Biochemist: This site on a phosphoesterase mixes exposed hydrophobic side chains with charged ones, so a binder has to cover greasy surface without stranding a charge away from water.

The target is: MLLVAVSDSHDNIAAIKKLGDALRSRGVSLVIHAGDWVSPFTARFLREAVGEGVRVVGVWGNNEGERPYFLEVAKKFNVEIAGDAAELEVAGRKIAVYHGTSPVLLKALAESGLYDIVIYGHTHQAVIEKRGRTLVVNPGELCGCLTGRSSYALINVEKLEVDLIYLT

The starting nanobody is: QVQLVESGGGLVQAGGSLRLSCVVSGSLFGLIIYGWYRQAPGKQRELVAAILDPGGTFYVDSVKGRFTISKDNAKKTVYLQMNSLKPEDTADYFCNLAMLGFREEHVWGQGTQVTVSS

Structure prediction before any mutation:
């Protein structure tokens, strides 16, 4: 089962569209957005980019200013918003998603031993590491706005294998 | 309204033990992280130990093997067992509850003082 992780899209609709182009032939089942979408309309554009057959799950970052309206748009486009954190069980793997607004809470989640995969964002820095049994992934910034490089993570869930992929 | 009440602090000799308690009241939501933080004079408050509602634990390196965080759901109480105490452990200890739901909420207790004499 293939999962794509993204974060920190910051209203970069062109990057969302490039992501969709990159994913079209890959058989991706799940897209996780680790926060800092910013505008509600990015839920629509992410759905349109990845198509109807892909489950989309997101969390809040620290920059969503219109959350009630965001939830209306997300519902309309079948984008699941789990709030500040998500816990998923996918292909027998336990996954936590947290933007990382509190580095201390992120560290607690990542080092708790409860999860096979922890996905975060916030720092705009792509990171792939293991902490005990846990694969800890920051997919970097989809926006490319702080580092100049747009990225996402492609995760084989059963094998716990991760590729960091740059769109720019 | 969520409230936290700490107890169990005090004066103890180096090498001794104390057990801190944090009684939690109110309705909880989202992913719950219970934490013990400490603040020594002139220093910033730092996380010491955390326990997630599903049961996973985290400890900072300076307390691993000496401190144990636990919870009793029936008593709605979070504990910090502190063994082999050192003077460096002297601080105000604060219970924290982080609720990661549709909004991130933090609740703090008023703190309990631990003093470890040499």

How do they meet?

Structural biologist: Every structure and binding outcome here is computed, and none is measured. Numbering runs sequentially along each chain, without an antibody scheme. The binder's CDR1, CDR2 and framework cover the target helix bearing Val104, Leu105 and Leu109, while CDR3 runs beside target Asp84 toward Trp60 and Arg67. This design is our first baseline.

Biochemist: Is the variant with Gly56Lys, Phe58Met and Ala98Leu an improvement or a regression?

Structural biologist: A large predicted regression. In the baseline, binder Gly56 grazes target Ser112 and Leu114, Phe58 lies on target Lys107, Ala108 and Glu111, and Ala98 meets target Leu105. The variant cannot be placed reliably. Crowding is plausible, but no single change can be blamed.

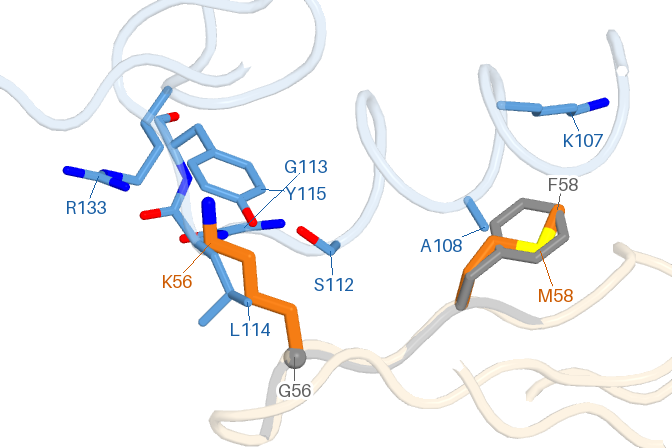
Gly56Lys and Phe58Met are laid onto the earlier pose near target Lys107, Ala108 and Ser112, with old side chains gray, new ones orange and target residues blue. Each close-up shows one of several predicted models, with close polar atoms joined by dashes; the discussion ignores those that don't recur across predictions.

Biochemist: Does Arg103Glu, in CDR3, enhance affinity?

Structural biologist: No, predicted affinity is comparable, so the baseline stays. Both residues hydrogen-bond to target Asp84 through their backbone, which may explain why reversing the charge matters so little.

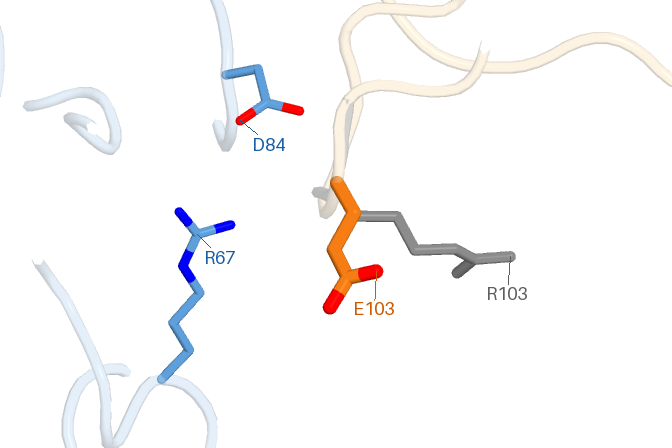
Arg103Glu is shown with target Arg67 and Asp84.

Biochemist: Up, down or flat: where does binding go with Leu100Phe, Phe102Val and Glu104Asp?

Structural biologist: Far down, in the prediction. Binder Leu100 normally rests on target Ala85 and Tyr98, the Phe102 backbone bonds to target Trp60 and Arg67, and Glu104 bonds to target Asp84 and Tyr98. With all three CDR3 positions altered, no dependable pose emerges, and their effects cannot be separated.

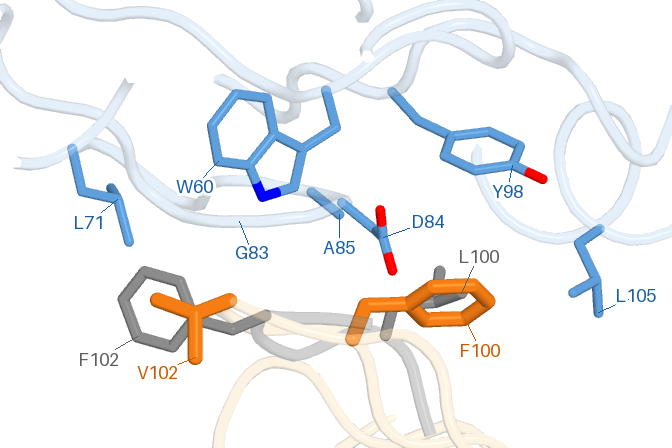
Phe102Val and Leu100Phe are shown near target Trp60, Ala85 and Tyr98.

Biochemist: What would you expect Pro54Arg to do to binding?

Structural biologist: Probably strengthen it. The CDR2 proline touches target Leu114, whereas arginine reaches target Glu87 to form a salt bridge. Binder Thr57 also gains a backbone-to-backbone hydrogen bond with target Ser112, perhaps because losing proline lets the loop adjust. This becomes the baseline.

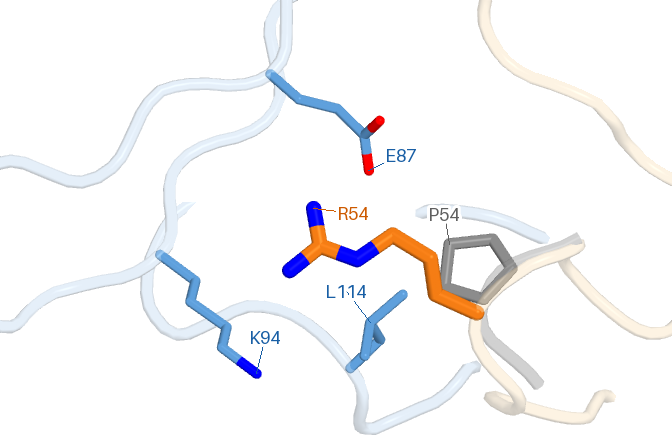
Pro54Arg is shown with target Glu87, Lys94 and Leu114.

Biochemist: Does combining Phe29Ser, Asp53Gln and Arg103Tyr strengthen, weaken or preserve binding?

Structural biologist: It strengthens it, by this estimate, and all three carry forward. Binder positions 29 and 53 have no lasting target contact before or after. Position 103 trades its backbone bond to target Asp84 for packing against target Arg67, whose flat charged group can suit an aromatic ring. Binder Phe102 also gains packing against target Trp60, Arg67 and Pro68. That suggests a better seated CDR3, though the credit belongs to the set.

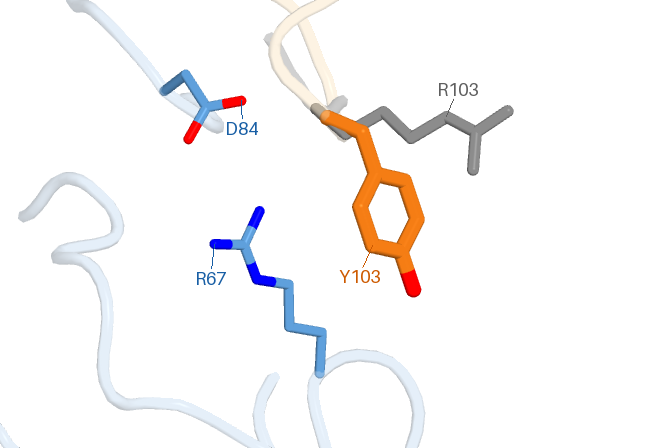
Arg103Tyr is shown with target Arg67 and Asp84.

Biochemist: Any binding penalty from Leu28Thr?

Structural biologist: None predicted, and no bonus either, so leucine stays. Neither residue at this CDR1 position steadily touches the target. Binder Phe102 loses its packing against target Trp60, apparently at little cost.

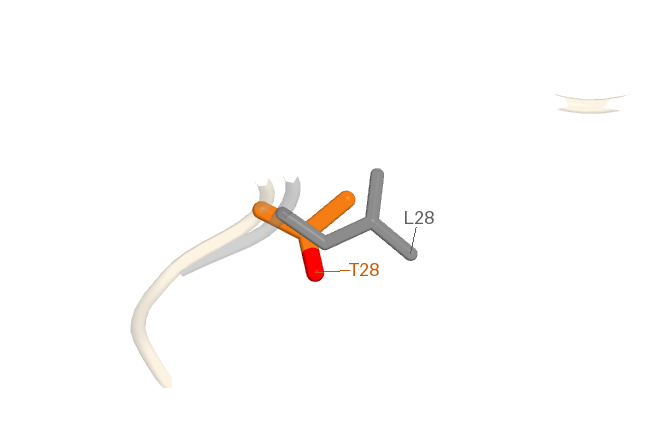
Leu28Thr is shown with no target residue close enough to draw.

Biochemist: Is Leu31Arg an improvement or a regression over the baseline?

Structural biologist: A severe regression, as modelled. Leu31 in CDR1 nestles against target Ala85, Glu87 and Leu109, and the arginine variant has no trustworthy pose. Despite the nearby glutamate, I infer that this partly hydrophobic spot cannot house a long, charged side chain.

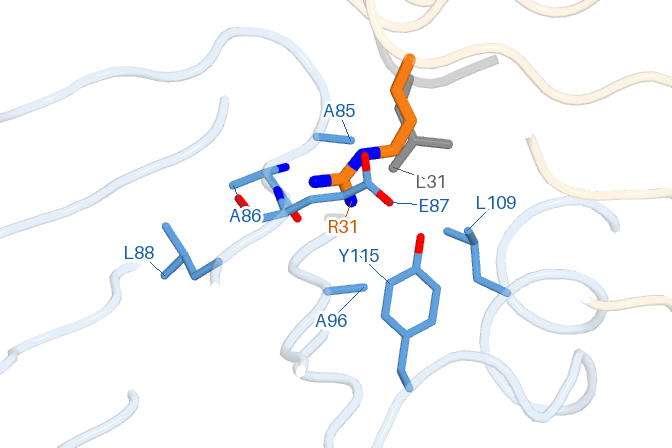
Leu31Arg is laid onto the earlier pose near target Ala85, Glu87 and Leu109.

Biochemist: Do Gln53Asp, Phe58Val and Phe102Leu together enhance affinity?

Structural biologist: No, predicted affinity is greatly diminished. Binder position 53 still makes no steady contact. Val58 keeps target Ala108 and Glu111 but exchanges Lys107 for Ser112. Binder Leu102 retains only a backbone bond to target Trp60, losing the ring's packing against Trp60, Arg67, Pro68 and Leu71. Binder Leu52 and Tyr103 also lose contacts, while Ile33 and Leu100 gain some. Lost aromatic surface is a likely cause, though neither ring is tested alone.

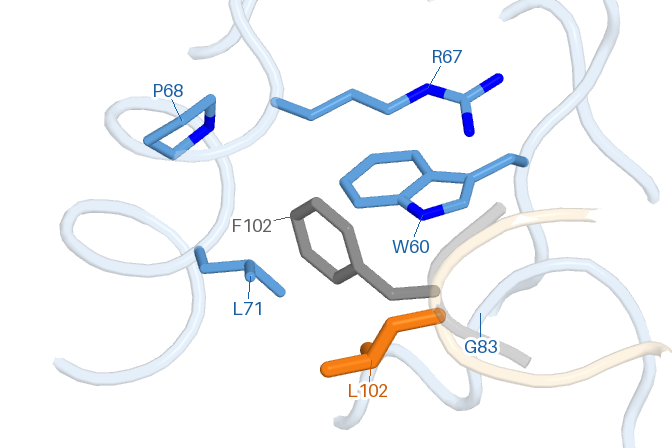
Phe102Leu is shown with target Trp60, Arg67, Pro68 and Leu71.

Biochemist: Up, down or flat for Gly56Tyr?

Structural biologist: Predicted binding goes sharply down. The glycine only brushes target Ser112 and Leu114, yet with tyrosine no convincing complex appears. There may be no room for bulk, or CDR2 may need glycine's backbone freedom. Either would fit the earlier variant containing Gly56Lys.

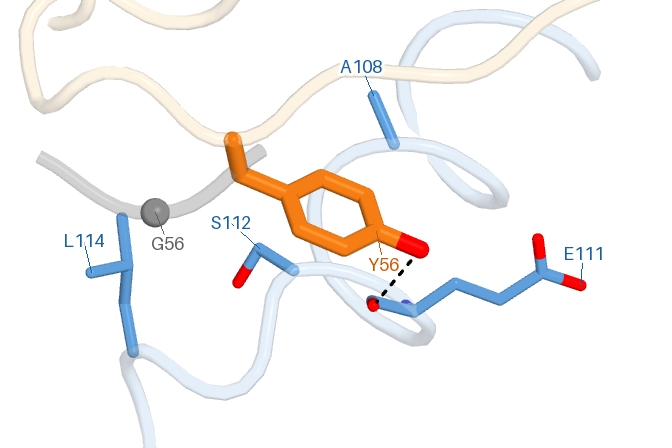
Gly56Tyr is shown near target Glu111, Ser112 and Leu114.

Biochemist: What would you expect Arg54Lys to do, if anything?

Structural biologist: Probably nothing. Lysine keeps the salt bridge to target Glu87 and also packs against it, suggesting that either positive side chain serves. The baseline keeps arginine.

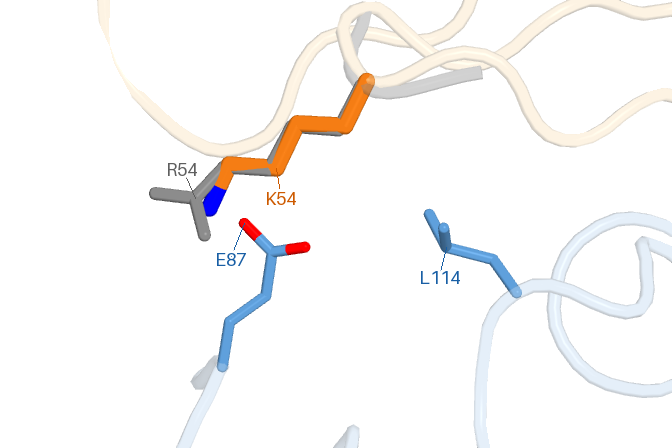
Arg54Lys is shown with target Glu87 and Leu114.

Biochemist: What is your best estimate for Gln53Asp, Arg54Pro and Tyr103Arg together?

Structural biologist: They weaken predicted binding considerably. All three restore starting residues. Binder Pro54 returns to target Leu114, giving up the Glu87 salt bridge, and Arg103 swaps packing on target Arg67 for the backbone bond to Asp84. Binder Phe102 loses target Pro68, while position 53 remains without a steady partner. This fits the earlier gains without apportioning them.

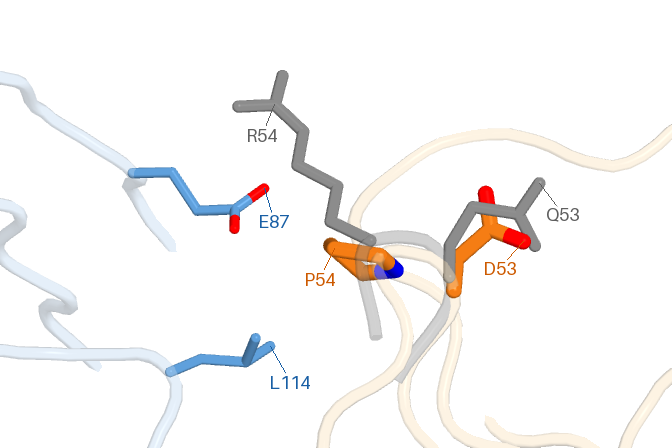
Arg54Pro and Gln53Asp are shown with target Glu87 and Leu114.

Biochemist: Any penalty from Leu31Tyr, Phe102Asp and Glu104Leu?

Structural biologist: Yes, a heavy predicted penalty, with no reliable pose to inspect. Tyrosine adds bulk where leucine meets target Ala85 and Leu109, aspartate replaces the ring lying on target Trp60 and Pro68, and leucine cannot make glutamate's hydrogen bond to target Tyr98. Any of these could contribute.

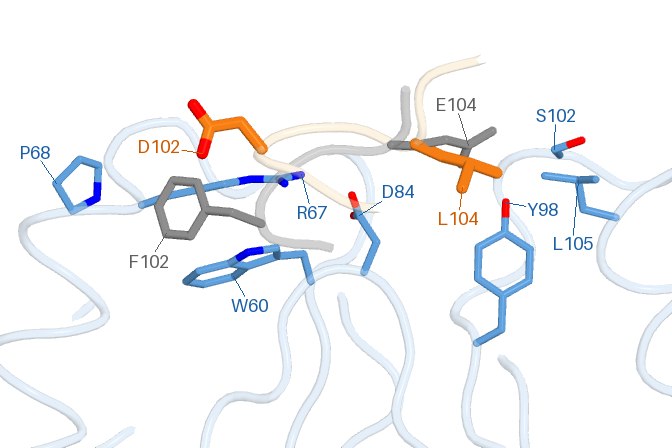
Phe102Asp and Glu104Leu are laid onto the earlier pose near target Trp60, Arg67, Asp84 and Tyr98.

Biochemist: Is Glu104Thr an improvement or a regression?

Structural biologist: A predicted improvement, and it becomes the baseline. Binder Glu104 bonds to target Tyr98 and, through its backbone, to target Asp84. Threonine keeps the backbone bond and gives up Tyr98 for a side-chain bond to Asp84. A neutral hydroxyl donor plausibly suits that acidic neighbor better than another carboxylate does.

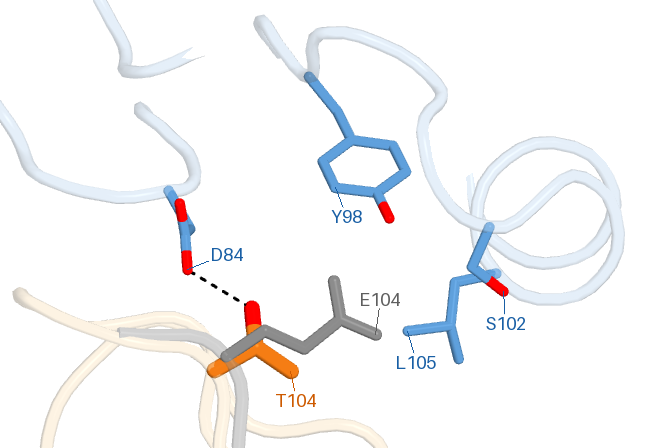
Glu104Thr is shown with target Asp84 and Tyr98.

Biochemist: Does Ala98Val show enhanced affinity?

Structural biologist: No, the computed affinity is diminished, so alanine stays. Both residues touch target Leu105 from the base of CDR3, but with valine, binder His106 loses its own contact with that leucine. The branched side chain may crowd a closely fitted spot.

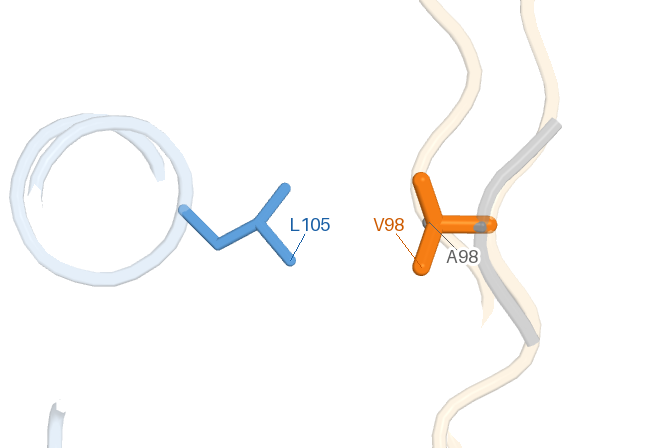
Ala98Val is shown with target Leu105.

Biochemist: Does Gly55Val send binding up, down or leave it flat?

Structural biologist: Far down, by the prediction. Gly55 in CDR2 only skims target Leu114, and the valine variant cannot be positioned with confidence. So light a contact hardly explains the loss, but the loop may need a backbone shape that valine disfavors.

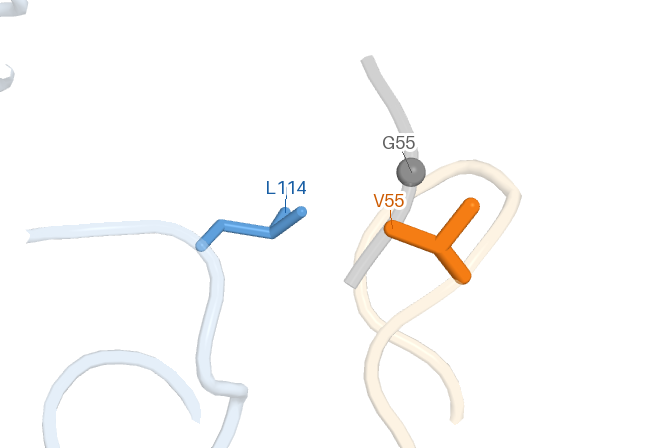
Gly55Val is shown with target Leu114.

Biochemist: Which design comes out best overall?

Structural biologist: The one carrying Phe29Ser, Asp53Gln, Pro54Arg, Arg103Tyr and Glu104Thr. It is predicted to bind far better than the start, with a confidently modelled interface.

Its sequence is: QVQLVESGGGLVQAGGSLRLSCVVSGSLSGLIIYGWYRQAPGKQRELVAAILQRGGTFYVDSVKGRFTISKDNAKKTVYLQMNSLKPEDTADYFCNLAMLGFYTEHVWGQGTQVTVSS

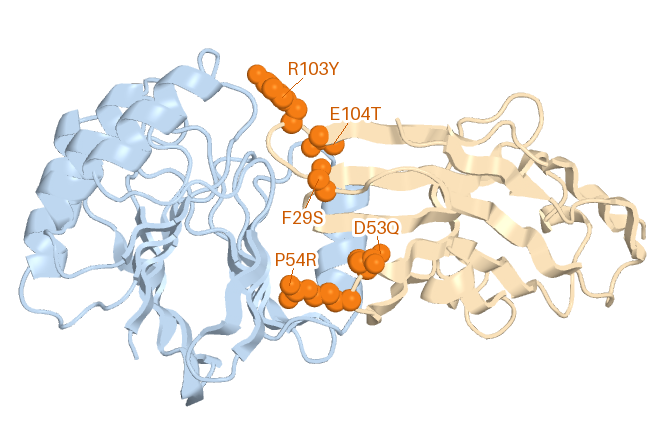
The whole final complex is shown with the target pale blue, the binder pale orange and side chains that differ from the start as orange spheres.

Biochemist: So what does this target want from a binder?

Structural biologist: The predictions favor a hydrophobic cover for the target helix, supplied by binder Leu31, Ile33, Tyr37, Leu47, Leu52 and Phe58, with small Ala98 and His106 sharing target Leu105. At the edge, they favor arginine or lysine at binder position 54, paired with target Glu87.

In CDR3, they favor Leu100 against target Tyr98, the Gly101 backbone and Thr104 hydroxyl bonded to target Asp84, and aromatic Phe102 and Tyr103 around target Arg67. Support for the residues at binder positions 58, 100, 102 and 103 rests on contacts and combined changes, so it is less certain.

They disfavor arginine at binder position 31, extra bulk at 98, and larger residues in place of Gly55 or Gly56, however little those glycines touch the target.